User: My target is bacterial Protein L: MAYYKYADNLQKNSHAAFDAELAPGSEAANPGIYRCVNCGDEIGIAKGHTLPPQNHHQHQNGLPIRWKLLVCAVQK
My starting design is a 91-residue minibinder: SNELERLAAELFQAMVSMPREYTGSMNQRFRDNGFRPSELVEVIDQAREGGVDPNLLARFRTVATAFRDARPKDLPEDFRQKSAAALAAVQ

Modelled complex:
Amino acid sequence: MAYYKYADNLQKNSHAAFDAELAPGSEAANPGIYRCVNCGDEIGIAKGHTLPPQNHHQHQNGLPIRWKLLVCAVQK
Amino acid sequence: SNELERLAAELFQAMVSMPREYTGSMNQRFRDNGFRPSELVEVIDQAREGGVDPNLLARFRTVATAFRDARPKDLPEDFRQKSAAALAAVQ
């Protein structure tokens, strides 16, 4: 879970992209910060880049890496 | 008017625009220096008020130093320069 102090630096958005859990090897349709739902590891990813198949830290209990969009970058 | 806020925001934009070949190196440095990418948002947020939590700031200095000092093959020039600029804005 990401912490923040001042919510006005973030705009709440209910876009379905935040709901998806993505396997390693998936292409990131949205640039931003992704978080593994099983270990909490976070990565920064640009639009169109491949979500990595493994991170540096090992998953305890053998759980797979599953990426979920945490913060979407706004591109204008 | 907060220079750290502006520079940290520029670093965030550089992170999410990172060329494909550098993304792994960037994220490894975040991990190795104990700084989650979402904490960059916290730095931006807190700098807006002119005061970043000292623990967060110390961890930011650590990762930004690692970014600044990365070899050109590991991180692109503009990202390394933005990291150096953000470090210079930290007191």
How does it sit?

Expert: Three binder helices meet the target. Binder Phe12, Met15, Val16, Met26 and Pro37 cover a patch around target Ile33, Gly44 and Ala73, while binder Arg31 and Arg36 pair with target Asp41 and Glu42. All structures and binding outcomes here are predicted, not measured.

User: Does a binder with valine in place of Asn27 and tyrosine in place of Gln28 have better affinity?

Expert: In the binder's second helix, Asn27 packs against target Ile43 and hydrogen-bonds to target Gly44's backbone; Gln28 grazes target His56. Predicted affinity is far poorer, with no reliable pose. Valine's side chain cannot make that bond, which may contribute.

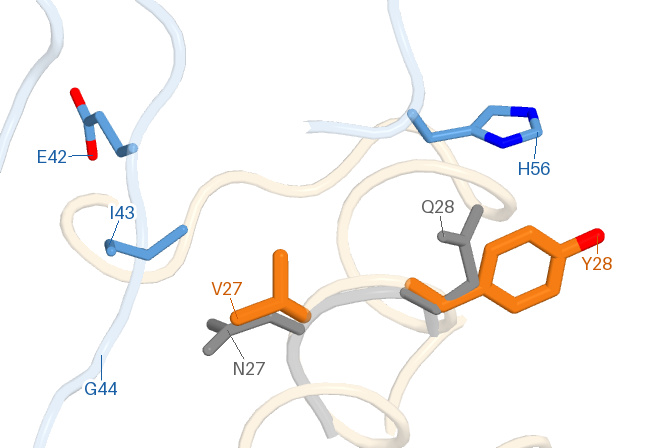
Valine and tyrosine replace Asn27 and Gln28 near target Gly44 and His56, with old side chains gray, new ones orange and target residues blue. In every panel, a dashed line is a polar contact in that particular model; the text counts only contacts that most of the models share.

User: Do threonine in place of Ser38 and arginine in place of Ile44 affect binding?

Expert: In the binder's third helix, Ser38 touches target Ala2 and hydrogen-bonds to target Glu42; Ile44 brushes target Asn9. Predicted binding weakens sharply, leaving the placement uncertain. Threonine's extra methyl might crowd a snug site.

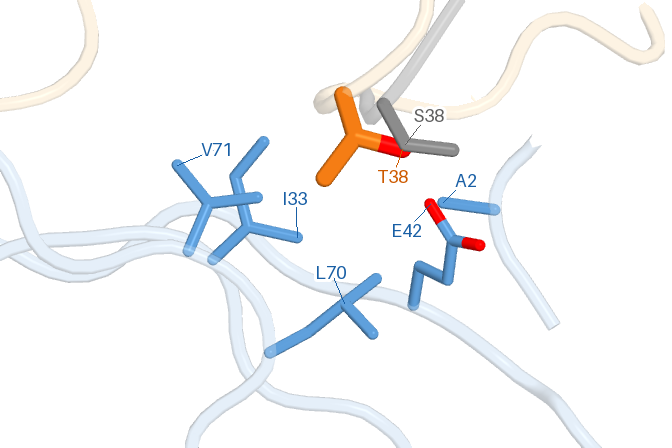
Threonine replaces Ser38 near target Ala2 and Glu42.

User: Can the variant with alanine in place of both Arg20 and Ser25 out-bind the start?

Expert: Binder Arg20 contacts target His49 and hydrogen-bonds to target Gly48's backbone; Ser25, also in the second helix, has no regular partner. Yes, by a wide predicted margin, so both substitutions carry forward. Ala20 still meets target His49, and binder Arg31 gains contact with target His56. Shedding the long, positive arginine may let the helix settle better, and alanine generally favors helices.

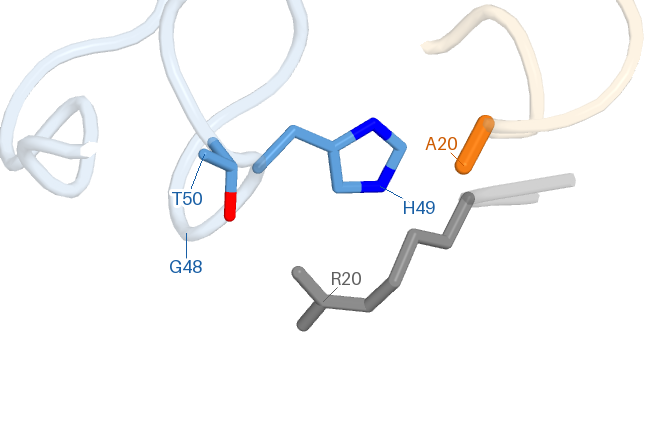
Alanine replaces Arg20 near target Gly48 and His49.

User: Would valine in place of Leu11 and glutamate in place of Arg48 improve that binder?

Expert: Neither original residue consistently touches the target now. No, this is a large predicted setback, without a dependable pose. Lost contacts don't explain it, though valine suits helices poorly.

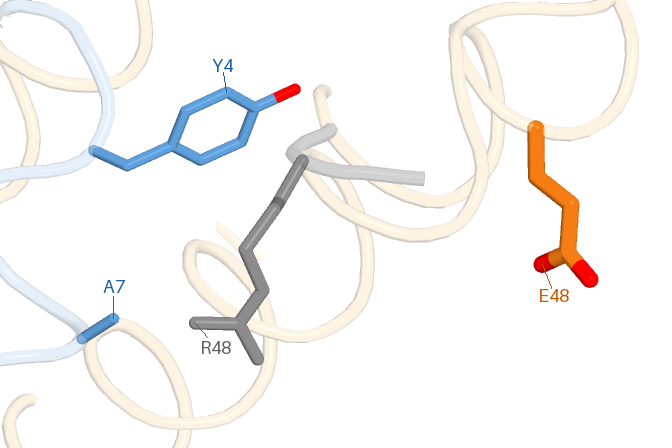
Glutamate replaces Arg48 near target Tyr4 and Ala7.

User: Would skipping glutamate in place of Ala9 and lysine in place of Arg31 mean missing a better binder?

Expert: Binder Ala9 lacks a target partner; Arg31 forms a salt bridge with target Asp41 and leans on target His56. No, predicted binding declines steeply, and no clear pose emerges. Lysine keeps the charge, so arginine's reach and flat tip may matter, unless Glu9 is responsible.

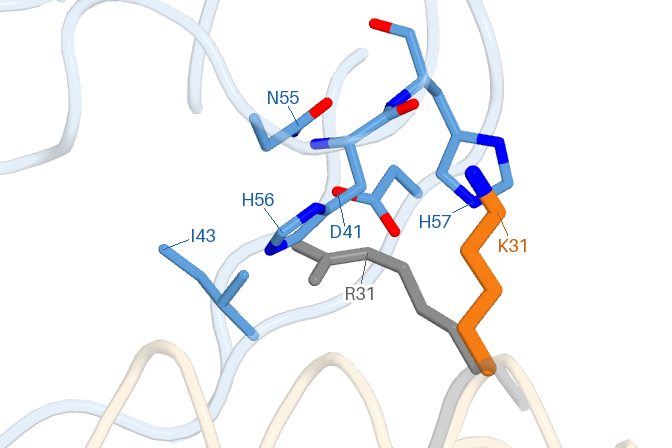
Lysine replaces Arg31 near target Asp41 and His56.

User: Do valine in place of Gln13 and tyrosine in place of Gln28 give better affinity?

Expert: Binder Gln13 skims target Asn9 and Gln75; binder Gln28 now hydrogen-bonds to target His56. No, expected affinity is much poorer, and the pose is unresolved. Bulky tyrosine may disrupt that bond, or valine may unsettle the first helix.

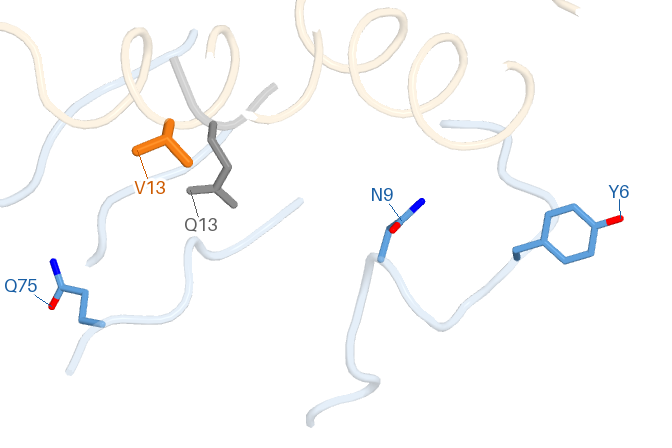
Valine replaces Gln13 near target Asn9 and Gln75.

User: Do asparagine in place of Arg31 and phenylalanine in place of Arg48 change anything?

Expert: Binder Arg31 engages target Asp41 and His56, while binder Arg48 holds no lasting contact. Yes, modelled binding weakens greatly, with no trustworthy placement. Short, neutral asparagine cannot form the salt bridge, a plausible cause.

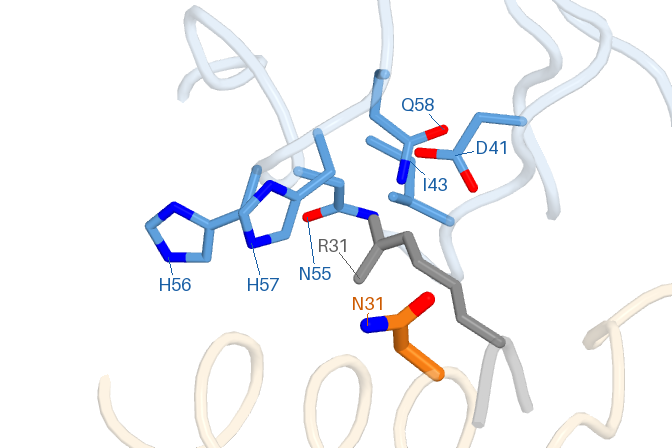
Asparagine replaces Arg31 near target Asp41 and His56.

User: Can glycine in place of Gln28 and phenylalanine in place of Val41 beat the best design so far?

Expert: Binder Gln28 bonds to target His56, and binder Val41 rests against target Val71. No, the variant is predicted to fall far short and finds no convincing pose. Glycine may loosen the helix, and phenylalanine may overfill valine's space.

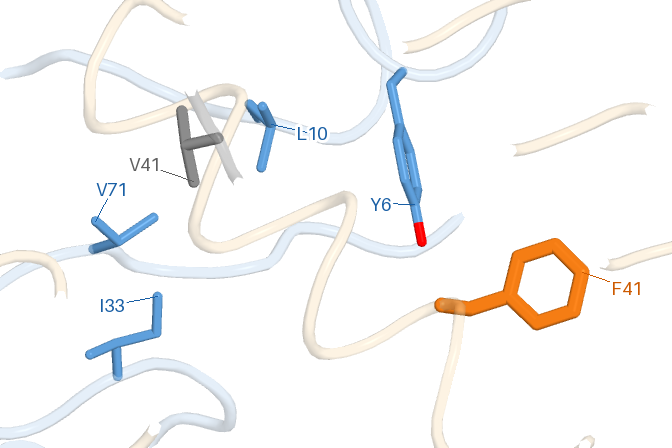
Phenylalanine replaces Val41 near target Ile33 and Val71.

User: Would tyrosine in place of Glu5 and phenylalanine in place of Met15 be an improvement?

Expert: In the binder's first helix, Glu5 has no steady partner, while Met15 lies against target Ile33 and Gly44. No, it is a major computed setback. The pose shifts: Phe15 keeps only target Gly44, binder Met26 loses that glycine, and binder Pro37 loses target Ile43. A rigid ring probably fits less well than flexible methionine, though Tyr5, also without contacts, could contribute.

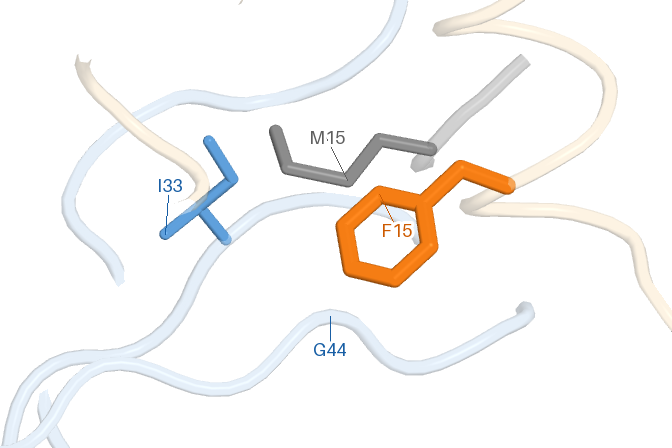
Phenylalanine replaces Met15 near target Ile33 and Gly44.

User: If I pass over glutamine in place of both Ala9 and Glu10, do I miss a better binder?

Expert: Neither binder residue reliably meets the target. No, predicted binding drops heavily, and the placement becomes unclear. The contacts offer no explanation.

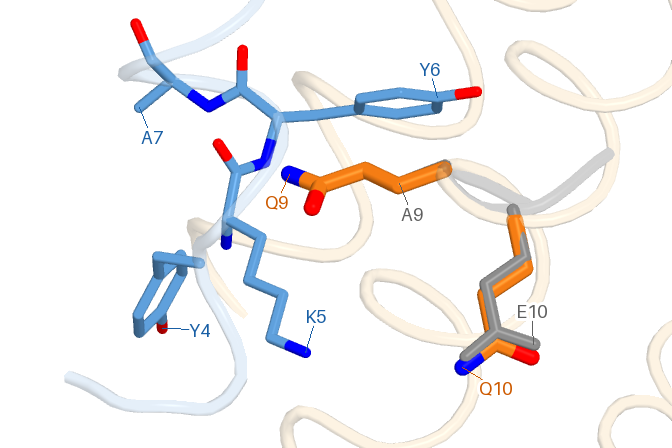
Glutamines replace Ala9 and Glu10, shown with target Lys5 and Tyr6.

User: Is affinity better with lysine in place of Ala8 and methionine in place of Arg31?

Expert: Binder Ala8 makes no stable contact; Arg31 meets target Asp41 and His56. No, computed affinity is far poorer, without a settled pose. Methionine offers length but no charge, again suggesting that the salt bridge matters.

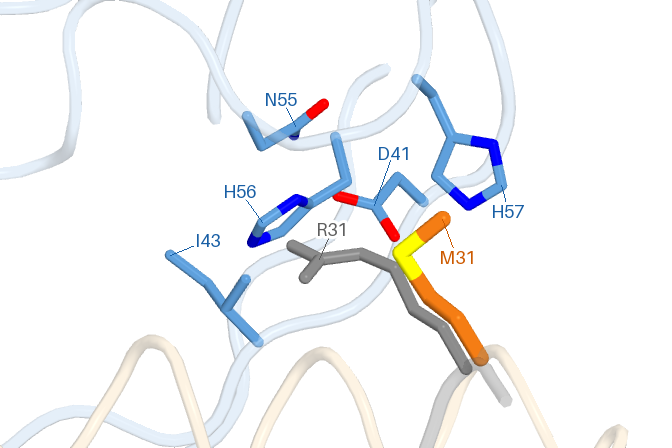
Methionine replaces Arg31 near target Asp41 and His56.

User: Does tryptophan in place of both Asn2 and Arg48 do anything to binding?

Expert: Both binder residues lack persistent target contacts. Yes, it weakens predicted binding. Trp2 finds no partner and Trp48 only grazes target Tyr4, so the large rings probably bury little surface, although that hardly explains the loss.

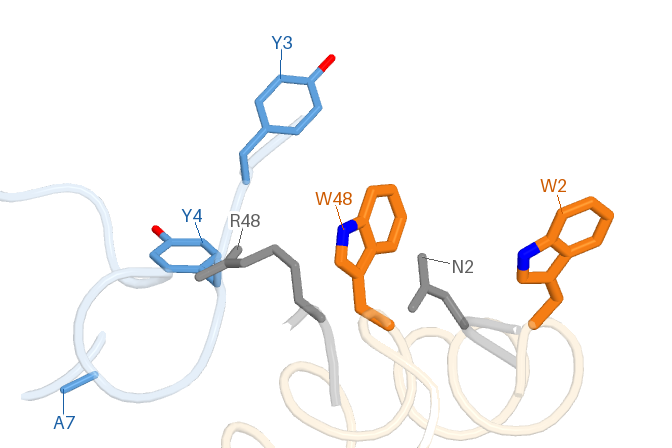
Tryptophans replace Asn2 and Arg48, shown with target Tyr3 and Tyr4.

User: Can glutamate in place of both Ala20 and Asp45 out-bind the best design so far?

Expert: Binder Ala20 touches target His49; binder Asp45 currently has no regular partner. Yes, it is predicted to, and both substitutions carry forward. Glu20 retains the histidine contact and adds a hydrogen bond to target Thr50's backbone, while Glu45 brushes target Tyr3. Glutamate's ability to reach out and accept that bond may explain the gain, though neither substitution appears alone.

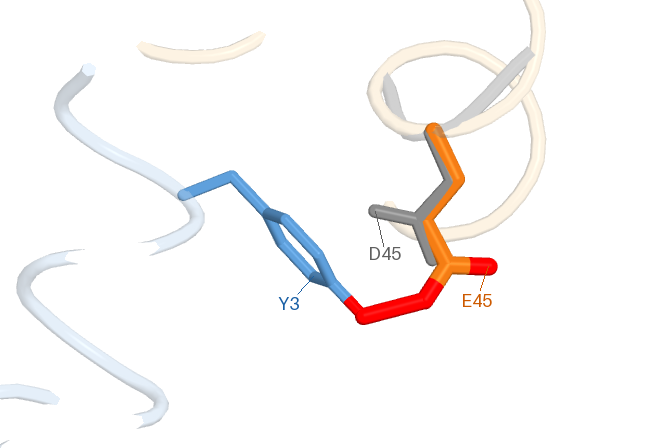
Glutamate replaces Asp45 near target Tyr3.

User: Would switching to isoleucine in place of Met15 and lysine in place of Arg48 improve things?

Expert: Binder Met15 covers target Ile33 and Gly44; binder Arg48 now just reaches target Met1. No, the prediction is a lateral change, so neither is kept. Ile15 only skims target Gly44 and Ile45, while Lys48 forms a salt bridge with target Asp8. The new pairing might offset looser packing.

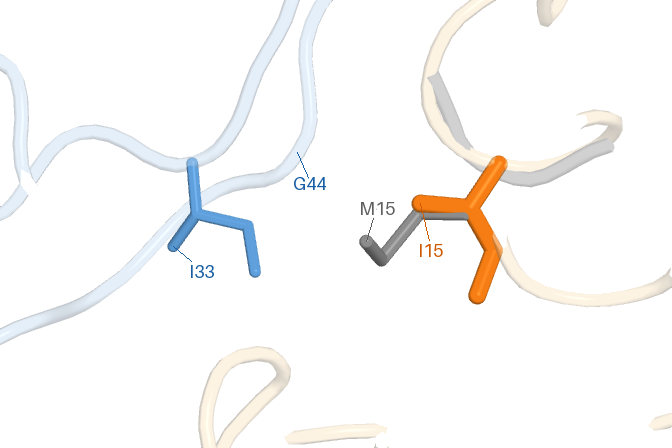
Isoleucine replaces Met15 near target Ile33 and Gly44.

User: Would omitting tyrosine in place of Asn27 and threonine in place of Arg31 cost me a better binder?

Expert: Binder Asn27 bonds to target Gly44's backbone, and binder Arg31 pairs with target Asp41. No, expected binding falls sharply, with no credible pose. Both polar anchors are probably lost.

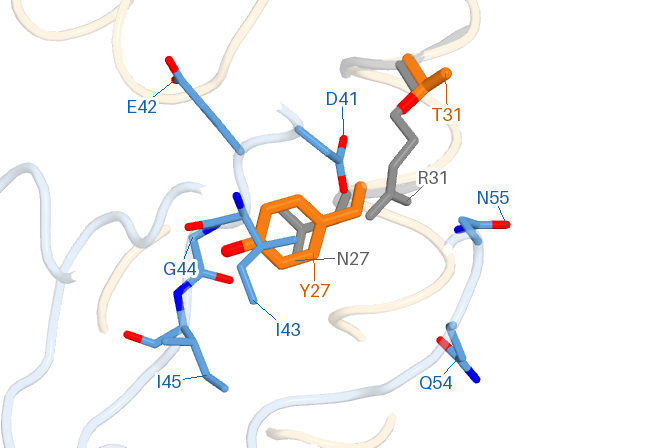
Tyrosine and threonine replace Asn27 and Arg31 near target Asp41 and Gly44.

User: Do valine in place of Ala9 and tyrosine in place of Asn27 raise affinity?

Expert: Binder Ala9 has no consistent contact; Asn27 fits against target Ile43 and Gly44. No, predicted affinity is much poorer and the pose uncertain, even with binder Arg31 intact. Tyrosine may be too large to reproduce asparagine's close approach to the strand.

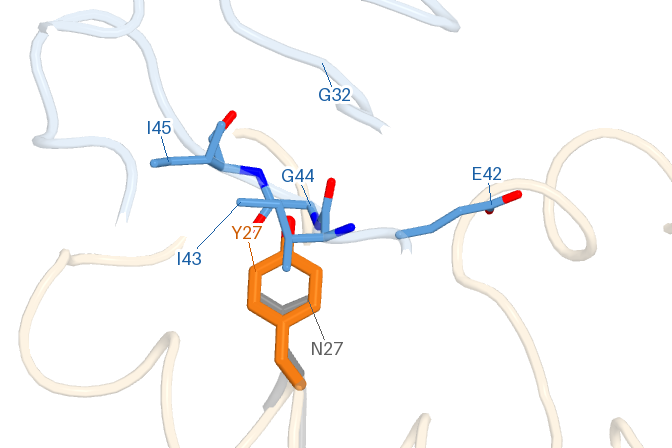
Tyrosine replaces Asn27 near target Ile43 and Gly44.

User: Do glutamate in place of Ser17 and glutamine in place of Glu20 alter binding?

Expert: Binder Ser17 lightly touches target Ala46; binder Glu20 engages target His49 and Thr50. Not really: the predicted effect is neutral, and neither is kept. Those contacts persist, and binder Phe12 gains one with target Tyr4. Glutamine also bonds to target Thr50's backbone, suggesting that hydrogen bonding matters more here than negative charge.

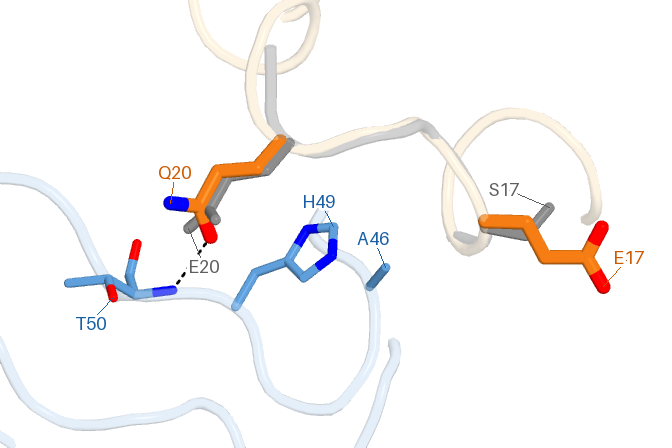
Glutamate and glutamine replace Ser17 and Glu20 near target Ala46, His49 and Thr50.

User: Which design comes out best?

Expert: The one carrying Glu20, Ala25 and Glu45, with a confidently modelled interface and far better predicted binding than the start: SNELERLAAELFQAMVSMPEEYTGAMNQRFRDNGFRPSELVEVIEQAREGGVDPNLLARFRTVATAFRDARPKDLPEDFRQKSAAALAAVQ

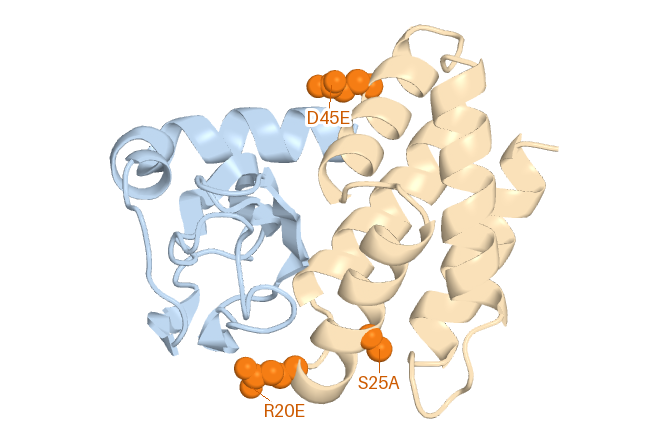
The final complex has the target pale blue, the binder pale orange and the changed side chains as orange spheres.

User: What does this target want from a binder?

Expert: The predictions favor nonpolar side chains at binder positions 12, 15, 16, 26, 37 and 41, covering the surface around target Ile33, Gly44, Val71 and Ala73. Polar binder residues anchor that patch: Asn27 to target Gly44's backbone, Arg31 to target Asp41, and Arg36 and Ser38 to target Glu42. At binder position 20, they favor glutamate or glutamine reaching target Thr50's backbone over the original arginine.

Because substitutions come in pairs, individual blame is uncertain. Still, the predictions argue against replacing binder Asn27, Gln28, Arg31 or Ser38, and against aromatic rings at positions 15 and 41. Even positions with no steady target contact cannot be assumed safe to change.